The target is a bacterial DUF86 domain-containing protein. Its site is a mostly helical patch with a short loop, approached here by an antibody Fv.

Target sequence: MRTDRLYLADITEAAEDIQRFIGTTTENEFVGHDMMKSAVLQKLMVIGEAASRISAELTARHPEIPWRDIAGFRNIAVHAYFSVDWRIVWATATKDVPALAEQILALQH

Starting design: VH: EVQLVESGGGLVQPGGSLRLSCAASGFLFGLYAMHWVRQAPGKGLEWVASIKLLLNKRYYADSVKGRFTISADTSKNTAYLQMNSLRAEDTAVYYCARGQDPDDDGYSTIEYWGQGTLVTVSS VL: DIQMTQSPSSLSASVGDRVTITCRASQSIGNALAWYQQKPGKAPKLLIYSASSLQSGVPSRFSGSRSGTDFTLTISSLQPEDFATYYCQQGYSPKATFGQGTKVEIK

Predicted starting complex, target first:
């Protein structure tokens, strides 16, 4: 219970950080921006790790939230060393993460 | 819920071309491998092609290599199979399928299947 | 390429029988093997993944096991709804190959 609350907060805080890091950056600028890419990857890893630690009780109560998908955000960071499609990383960071953050915030009320 | 809906099947002459589409919903499309698997009438399952979207890697069965191209458009959550130089032996129901786990630890079990779309290659 | 040799190609059995289907890989694939059920006119359905793990919603009468490169699907007590064709599939390599299938007919 208390542990789940902290992991949910970690997810929403990391989502806000991604939004702040990207700011008004375009996709083409992001793909060429090594420091920003590294910062976004670190936050995607935080989101994935926190989601993987959410209790089975809470994930079972909220099957509408794609917990397995979210935990998969860690794969983006793991594979970035070898090769990754940065346009998928961009779509994840700018579309999927904000939508997820709204769902996670709803759980905290 | 995960849904995969194939379209674009039909009758085509040998040597012709056809493009299959797989509209996906209910999951984060870019994190999963997508597959095409076909089944000729009365026959078994034959893997055709796969795409690992995050890694931008594509794989083909030898029987279709050079003739078929798998692709995806993440903005539309849609996978495609472009089939060129079609032969009679390409006649089959074509299934779109999604891999089980986004973690991609080297193994690719297929968990979700579409309904299939029939491709008939006949004079 | 990894070849999957599945046997038998077909079998007939009565309700309540224990049914065993085997699949042999041409090389080591660890536990990277799945079993599928397909009924006529339908898409395949995942039964077993990672050689022995039961997919959610699949009855416990289905089980999978591995001995080296030999894999077994067992139906402990055959039911009328188990009339179908069963396929093994290796997921070890990116070229996900299937066995040729086993048709189970109820006598």

All structures and binding outcomes here are computed, not measured. Numbering runs sequentially along each chain, and every mutation is in the antibody's heavy chain.

Is binding likely to be harmed by N to Y at position 56 (CDR-H2) with D to E at positions 103 and 104 (CDR-H3)? Heavy D103 makes a backbone hydrogen bond to target N75; the other two only graze the target.

Prediction: Yes, likely harmful. No reliable pose emerges, so the cause is unclear.

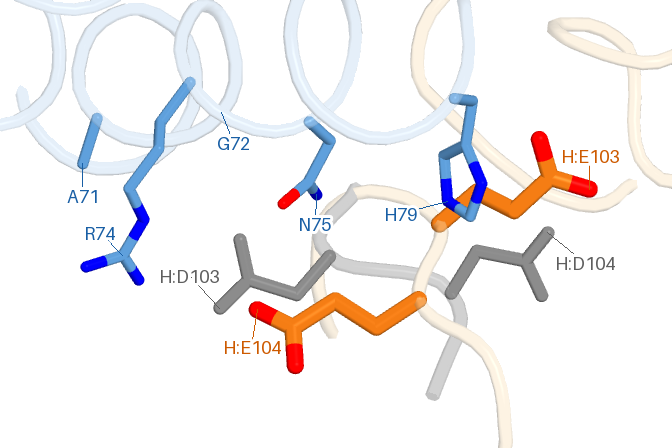
D to E at heavy positions 103 and 104, with old side chains gray, new ones orange, and target residues, including N75 and H79, blue. The close-ups each come from a single predicted structure, whose polar contacts are dashed; some don't hold up in repeat predictions, and the text doesn't count them.

Is it a gain or a loss to make L to E at position 53, L to V at 54 and E to D at 111? Heavy L53 is peripheral, L54 rests against target N75, I76 and V84 and pairs backbones with D85, and heavy E111 forms a salt bridge with target R68.

Prediction: Seemingly a large loss, with no dependable pose. Shorter side chains may weaken both the packing and the salt bridge.

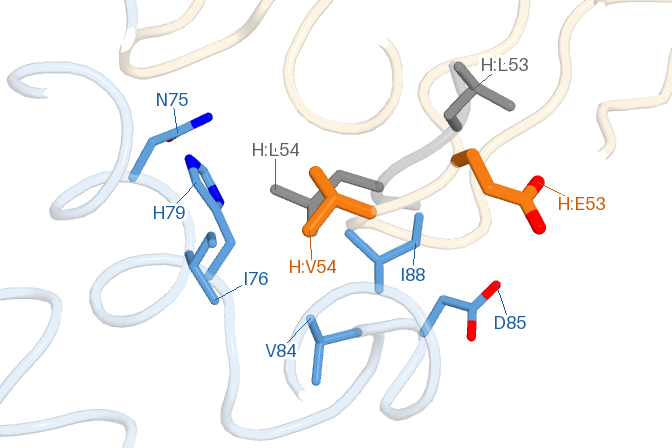
L to E at heavy position 53 and L to V at 54, near target I76, V84 and D85.

Is binding increased, decreased or unchanged by L to V at position 55 and G to A at 99? Heavy L55 lies against target H79, while heavy G99 has no lasting contact.

Prediction: Increased, and both mutations carry forward. Heavy V55 touches target S83 as well as H79. Valine may fit better, or alanine may stiffen CDR-H3.

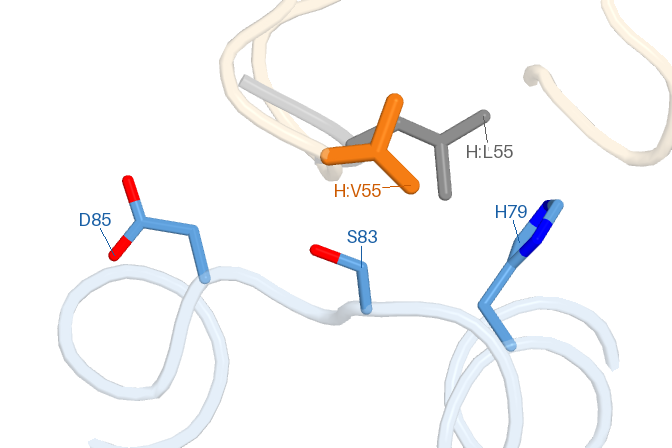
L to V at heavy position 55, near target H79 and S83.

What is the net effect of Y to V at position 32 (CDR-H1) and L to Y at 53? Heavy Y32 presses on target D69 and hydrogen-bonds to it; heavy L53 brushes target D85 and I88.

Prediction: A large net loss. The pose is uncertain, but valine's inability to replace tyrosine's hydrogen bond may contribute.

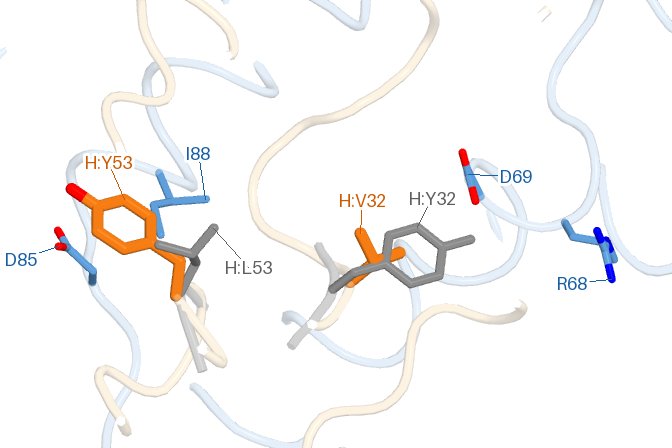
Y to V at heavy position 32 and L to Y at 53, near target D69, D85 and I88.

Which is predicted to bind more strongly, the best design so far or one with F to Y at position 27 and D to M at 104? The old residues skim target D69 and target N75 and H79, respectively.

Prediction: Neither; they look equivalent, so nothing is kept. The contacts stay marginal, which probably explains the tolerance.

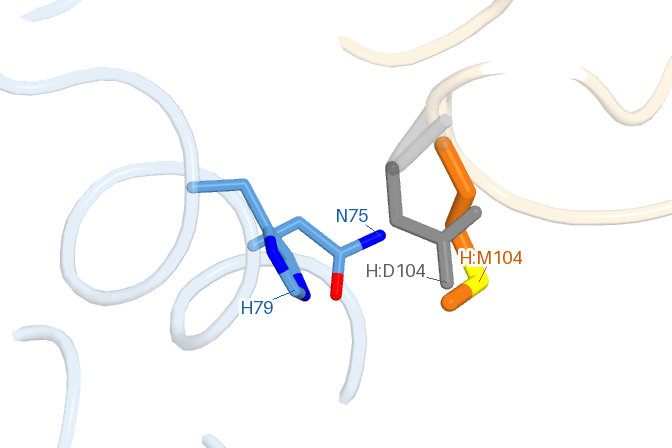
D to M at heavy position 104, near target N75 and H79.

Would binding suffer from L to M at position 31, L to R at 54 and P to W at 102? Heavy L31 and L54 cover a hydrophobic patch including target F73, I76 and I88. Heavy P102 sits against target R68 and G72, its backbone bonding to N75.

Prediction: Yes, badly, and no convincing pose remains. Arginine would bring charge to a greasy surface, and tryptophan may crowd the helix.

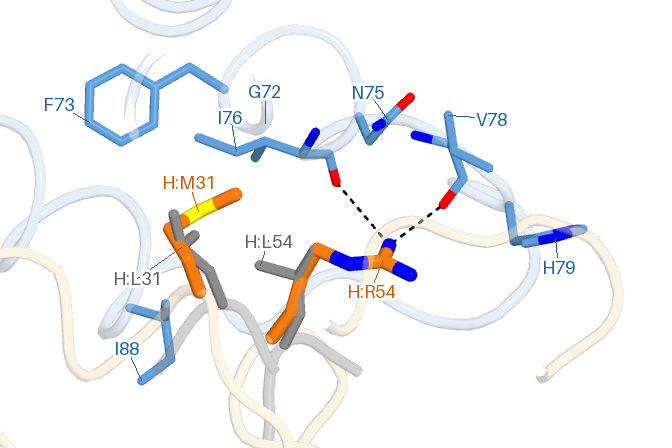
L to M at heavy position 31 and L to R at 54, near target F73, I76 and I88.

Are Y to F at position 32, Q to E at 100 and P to D at 102 likely to harm binding? Heavy Y32 bonds to target D69, heavy Q100 makes a backbone bond to target R68, and the proline covers target G72.

Prediction: Yes, likely very harmful. The pose is unresolved; losing the tyrosine hydroxyl or the proline's snug fit could be responsible.

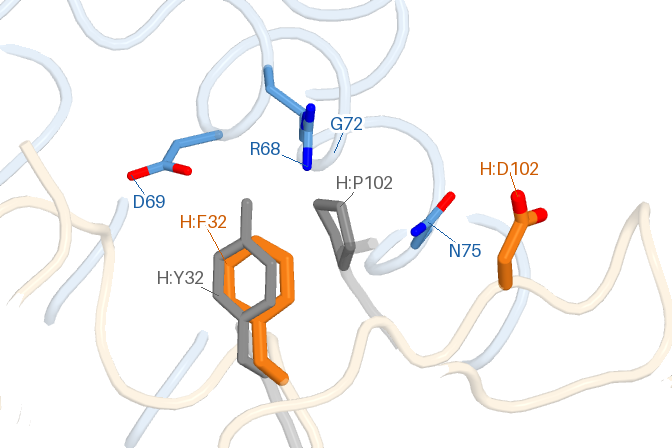
Y to F at heavy position 32 and P to D at 102, laid onto the earlier pose near target D69 and G72.

Would you expect a gain or a loss from L to N at position 28 and D to T at 103? Heavy L28 nestles against target D69, F73 and D96; heavy D103 bonds to target N75.

Prediction: Seemingly a loss. Heavy T103 keeps the backbone bond, while N28 gains a hydrogen bond to target D96 but leaves F73. The polar contact apparently cannot repay the lost hydrophobic one.

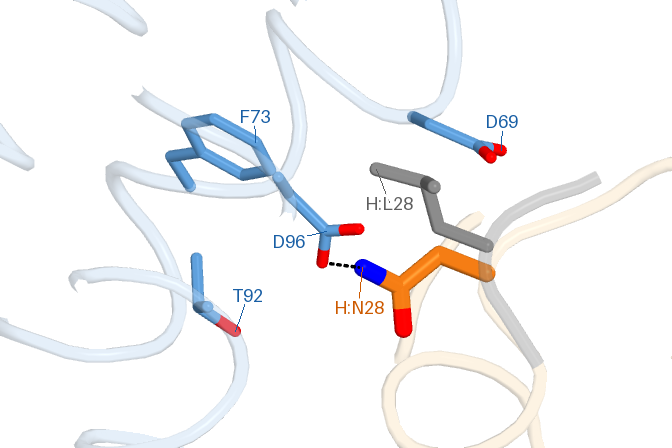
L to N at heavy position 28, near target F73 and D96.

Does binding increase, decrease or stay unchanged with L to V at position 28, D to E at 101 and D to T at 104? The leucine contacts target D69, F73 and D96; both aspartates are peripheral.

Prediction: It increases, and all three are kept. Heavy V28 preserves those contacts, E101 and T104 stay peripheral, and L31 now reaches target G72. CDR-H1 may settle closer, though no single mutation can be credited.

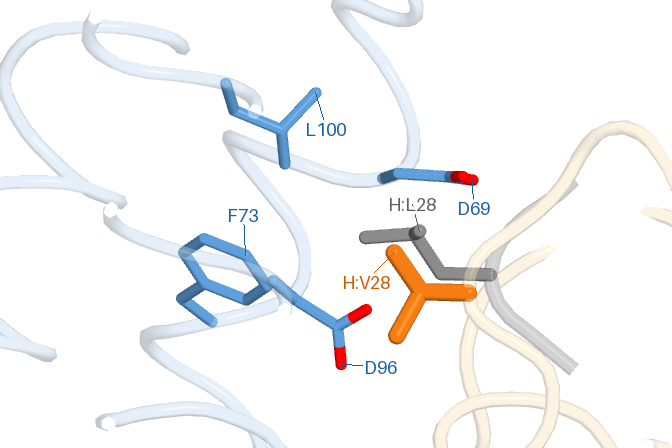
L to V at heavy position 28, near target D69, F73 and D96.

What net effect follows from L to F at position 54, V to I at 55 and P to A at 102? Heavy L54 and V55 both touch target H79, the leucine also V84, and heavy P102 covers target R68 and G72.

Prediction: A net loss. Those contacts disappear, as does heavy D103's bond to target N75. New contacts from phenylalanine to target N75 and isoleucine to target S83 seem insufficient compensation.

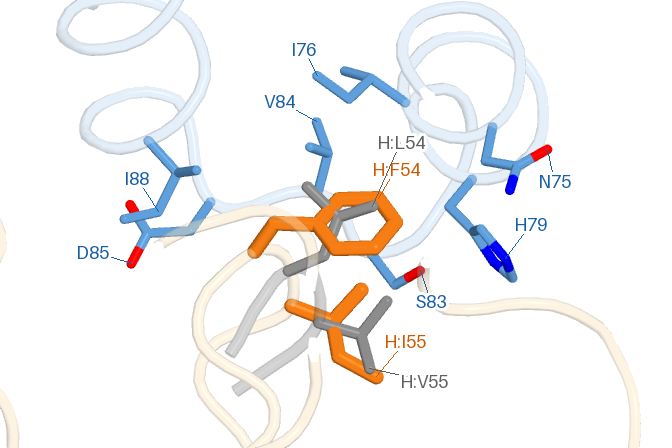
L to F at heavy position 54 and V to I at 55, near target I76, H79 and S83.

How does a design with V to I at position 28 and G to Y at 30 rank against the best so far? Heavy V28 contacts target D69, F73 and D96; heavy G30 scarcely reaches target I88.

Prediction: The new design appears stronger and takes over. Isoleucine retains valine's contacts, while tyrosine lies against target I88 and D96 and hydrogen-bonds to T92 and D96. This plausibly outweighs losses elsewhere, including heavy L54's backbone bond with target D85.

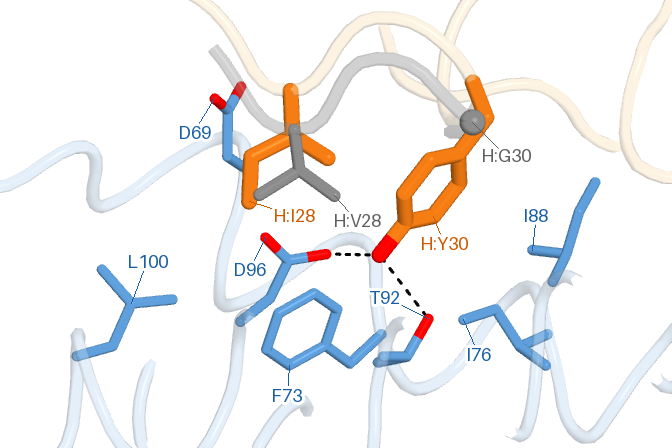
V to I at heavy position 28 and G to Y at 30, near target F73, I88, T92 and D96.

If Y to T at position 32 and L to V at 54 were made, would binding suffer? The tyrosine holds target D69, and the leucine now contacts target H79 and I88.

Prediction: Yes, severely, with no trustworthy pose. Both replacements may be too short to reach their partners.

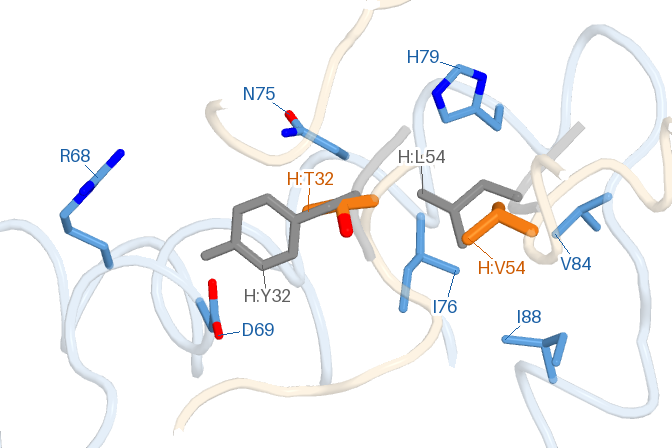
Y to T at heavy position 32 and L to V at 54, near target D69, H79 and I88.

Is harm likely from L to F at position 53, V to L at 55 and T to L at 104? Heavy V55 leans on target H79; the others make only glancing contact.

Prediction: No, likely neutral, and none is kept. Heavy F53 and L55 behave like their predecessors. Heavy L104 adds packing against target N75 and V78 without evident overall benefit.

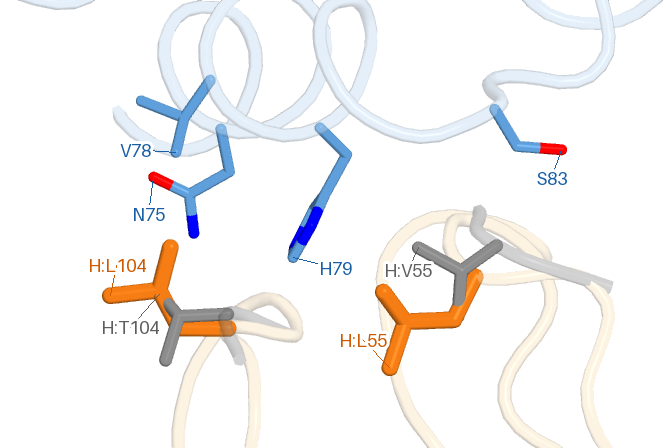
V to L at heavy position 55 and T to L at 104, near target N75, V78 and H79.

Do P to Y at position 102 and D to Q at 103 amount to a gain or a loss? Both old residues make backbone bonds to target N75, and the proline fits against target R68 and G72.

Prediction: Seemingly a large loss. Tyrosine only grazes target N75 and H79, and glutamine makes no stable contact. Although heavy L54 regains its bond with target D85, the bulky ring probably displaces CDR-H3.

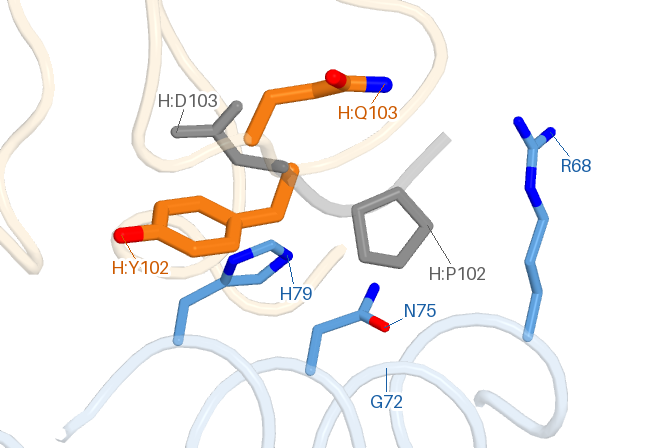
P to Y at heavy position 102 and D to Q at 103, near target G72 and N75.

How would you classify binding after P to W at position 102 and D to L at 105? Heavy P102 engages target R68, G72 and N75; heavy D105 brushes target H79.

Prediction: Sharply decreased. Tryptophan lands on target H79 instead, leucine finds no steady partner, and both backbone bonds to target N75 vanish. The space over target G72 seems too tight for a large ring.

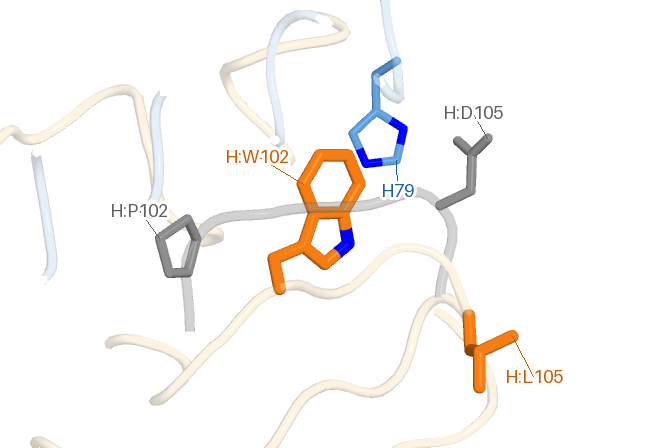
P to W at heavy position 102 and D to L at 105, near target H79, with the old binder laid onto the new pose.

What is the net result of Y to I at position 32 and D to E at 103? The old residues hydrogen-bond to target D69 and N75, respectively.

Prediction: A large net loss, without a settled pose. Every design replacing heavy Y32 fares badly, suggesting that its bond matters, though it is never mutated alone.

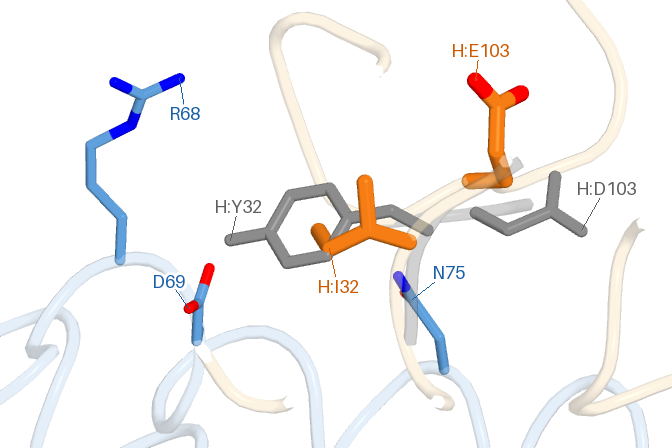
Y to I at heavy position 32 and D to E at 103, near target D69 and N75.

Which is expected to be stronger, the best design so far or one with I to L at position 28 and D to Y at 103? The isoleucine contacts target D69, F73 and D96; the aspartate offers only its backbone bond to target N75.

Prediction: The new design appears stronger, and both mutations stay. Leucine keeps the same contacts. Tyrosine keeps the bond and adds packing against target H79 and A80, a likely source of the gain.

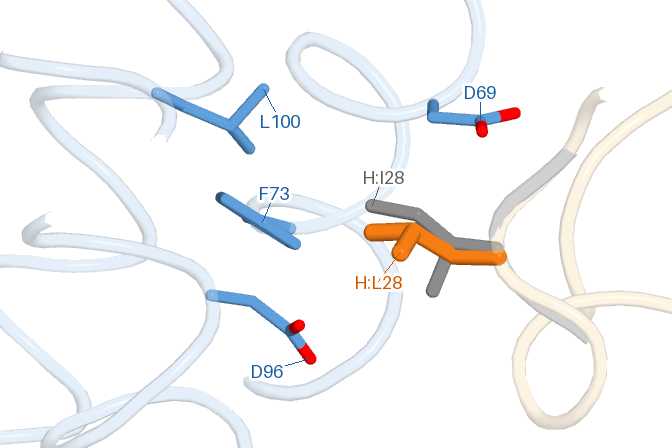
I to L at heavy position 28, near target D69, F73 and D96.

Would binding suffer with F to G at position 27 and L to R at 31? Heavy F27 skims target D69, while heavy L31 sits against target D69, F73 and I76.

Prediction: Yes, greatly, and no clear pose results. Arginine may bury a charge among hydrophobic residues, and glycine may loosen CDR-H1.

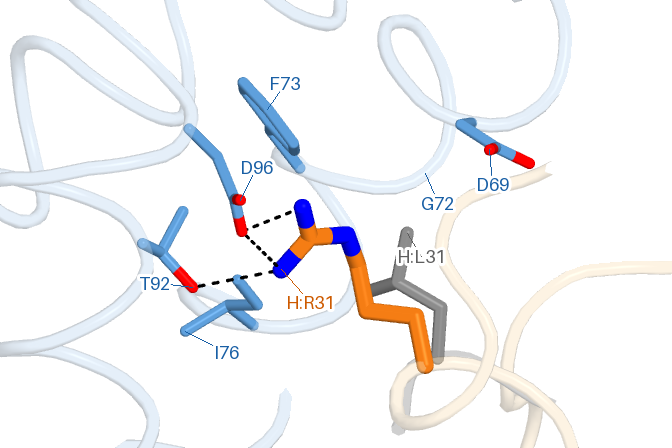
L to R at heavy position 31, near target D69, F73 and I76.

The best design overall carries heavy Y30, V55, A99, E101, Y103 and T104, with the light chain unchanged. Its interface is confidently modelled, and it is predicted to bind far better than the start.

Final sequence: VH: EVQLVESGGGLVQPGGSLRLSCAASGFLFYLYAMHWVRQAPGKGLEWVASIKLLVNKRYYADSVKGRFTISADTSKNTAYLQMNSLRAEDTAVYYCARAQEPYTDGYSTIEYWGQGTLVTVSS VL: DIQMTQSPSSLSASVGDRVTITCRASQSIGNALAWYQQKPGKAPKLLIYSASSLQSGVPSRFSGSRSGTDFTLTISSLQPEDFATYYCQQGYSPKATFGQGTKVEIK

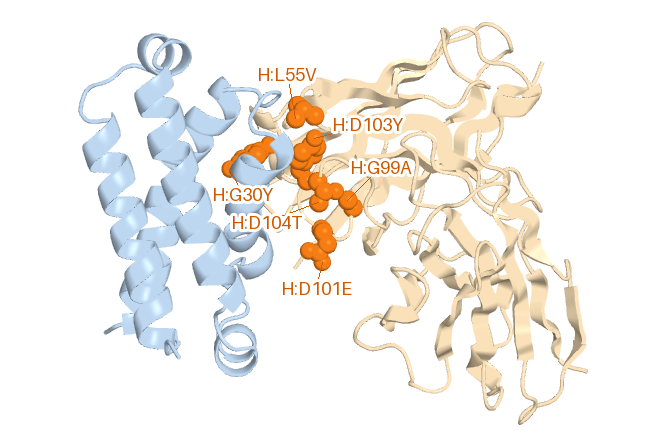
The final complex, with the target pale blue, the binder pale orange and side chains that differ from the start as orange spheres.

The predictions favor aliphatic side chains at heavy positions 28 and 31 against target F73, and leucine at heavy 54 against target I76, V84 and I88. They favor tyrosines at heavy 32 for target D69, heavy 30 for target T92 and D96, and heavy 103 for target H79 and A80. A compact proline at heavy 102 appears to position the backbone for bonding to target N75, while heavy E111 pairs with target R68. Heavy 55 and 104 look more permissive.

Because the mutations come in groups, individual preferences remain inferences. The predictions nevertheless disfavor polar or charged residues on the hydrophobic patch, replacing heavy Y32 or L54, and exchanging heavy P102, especially for a bulky ring.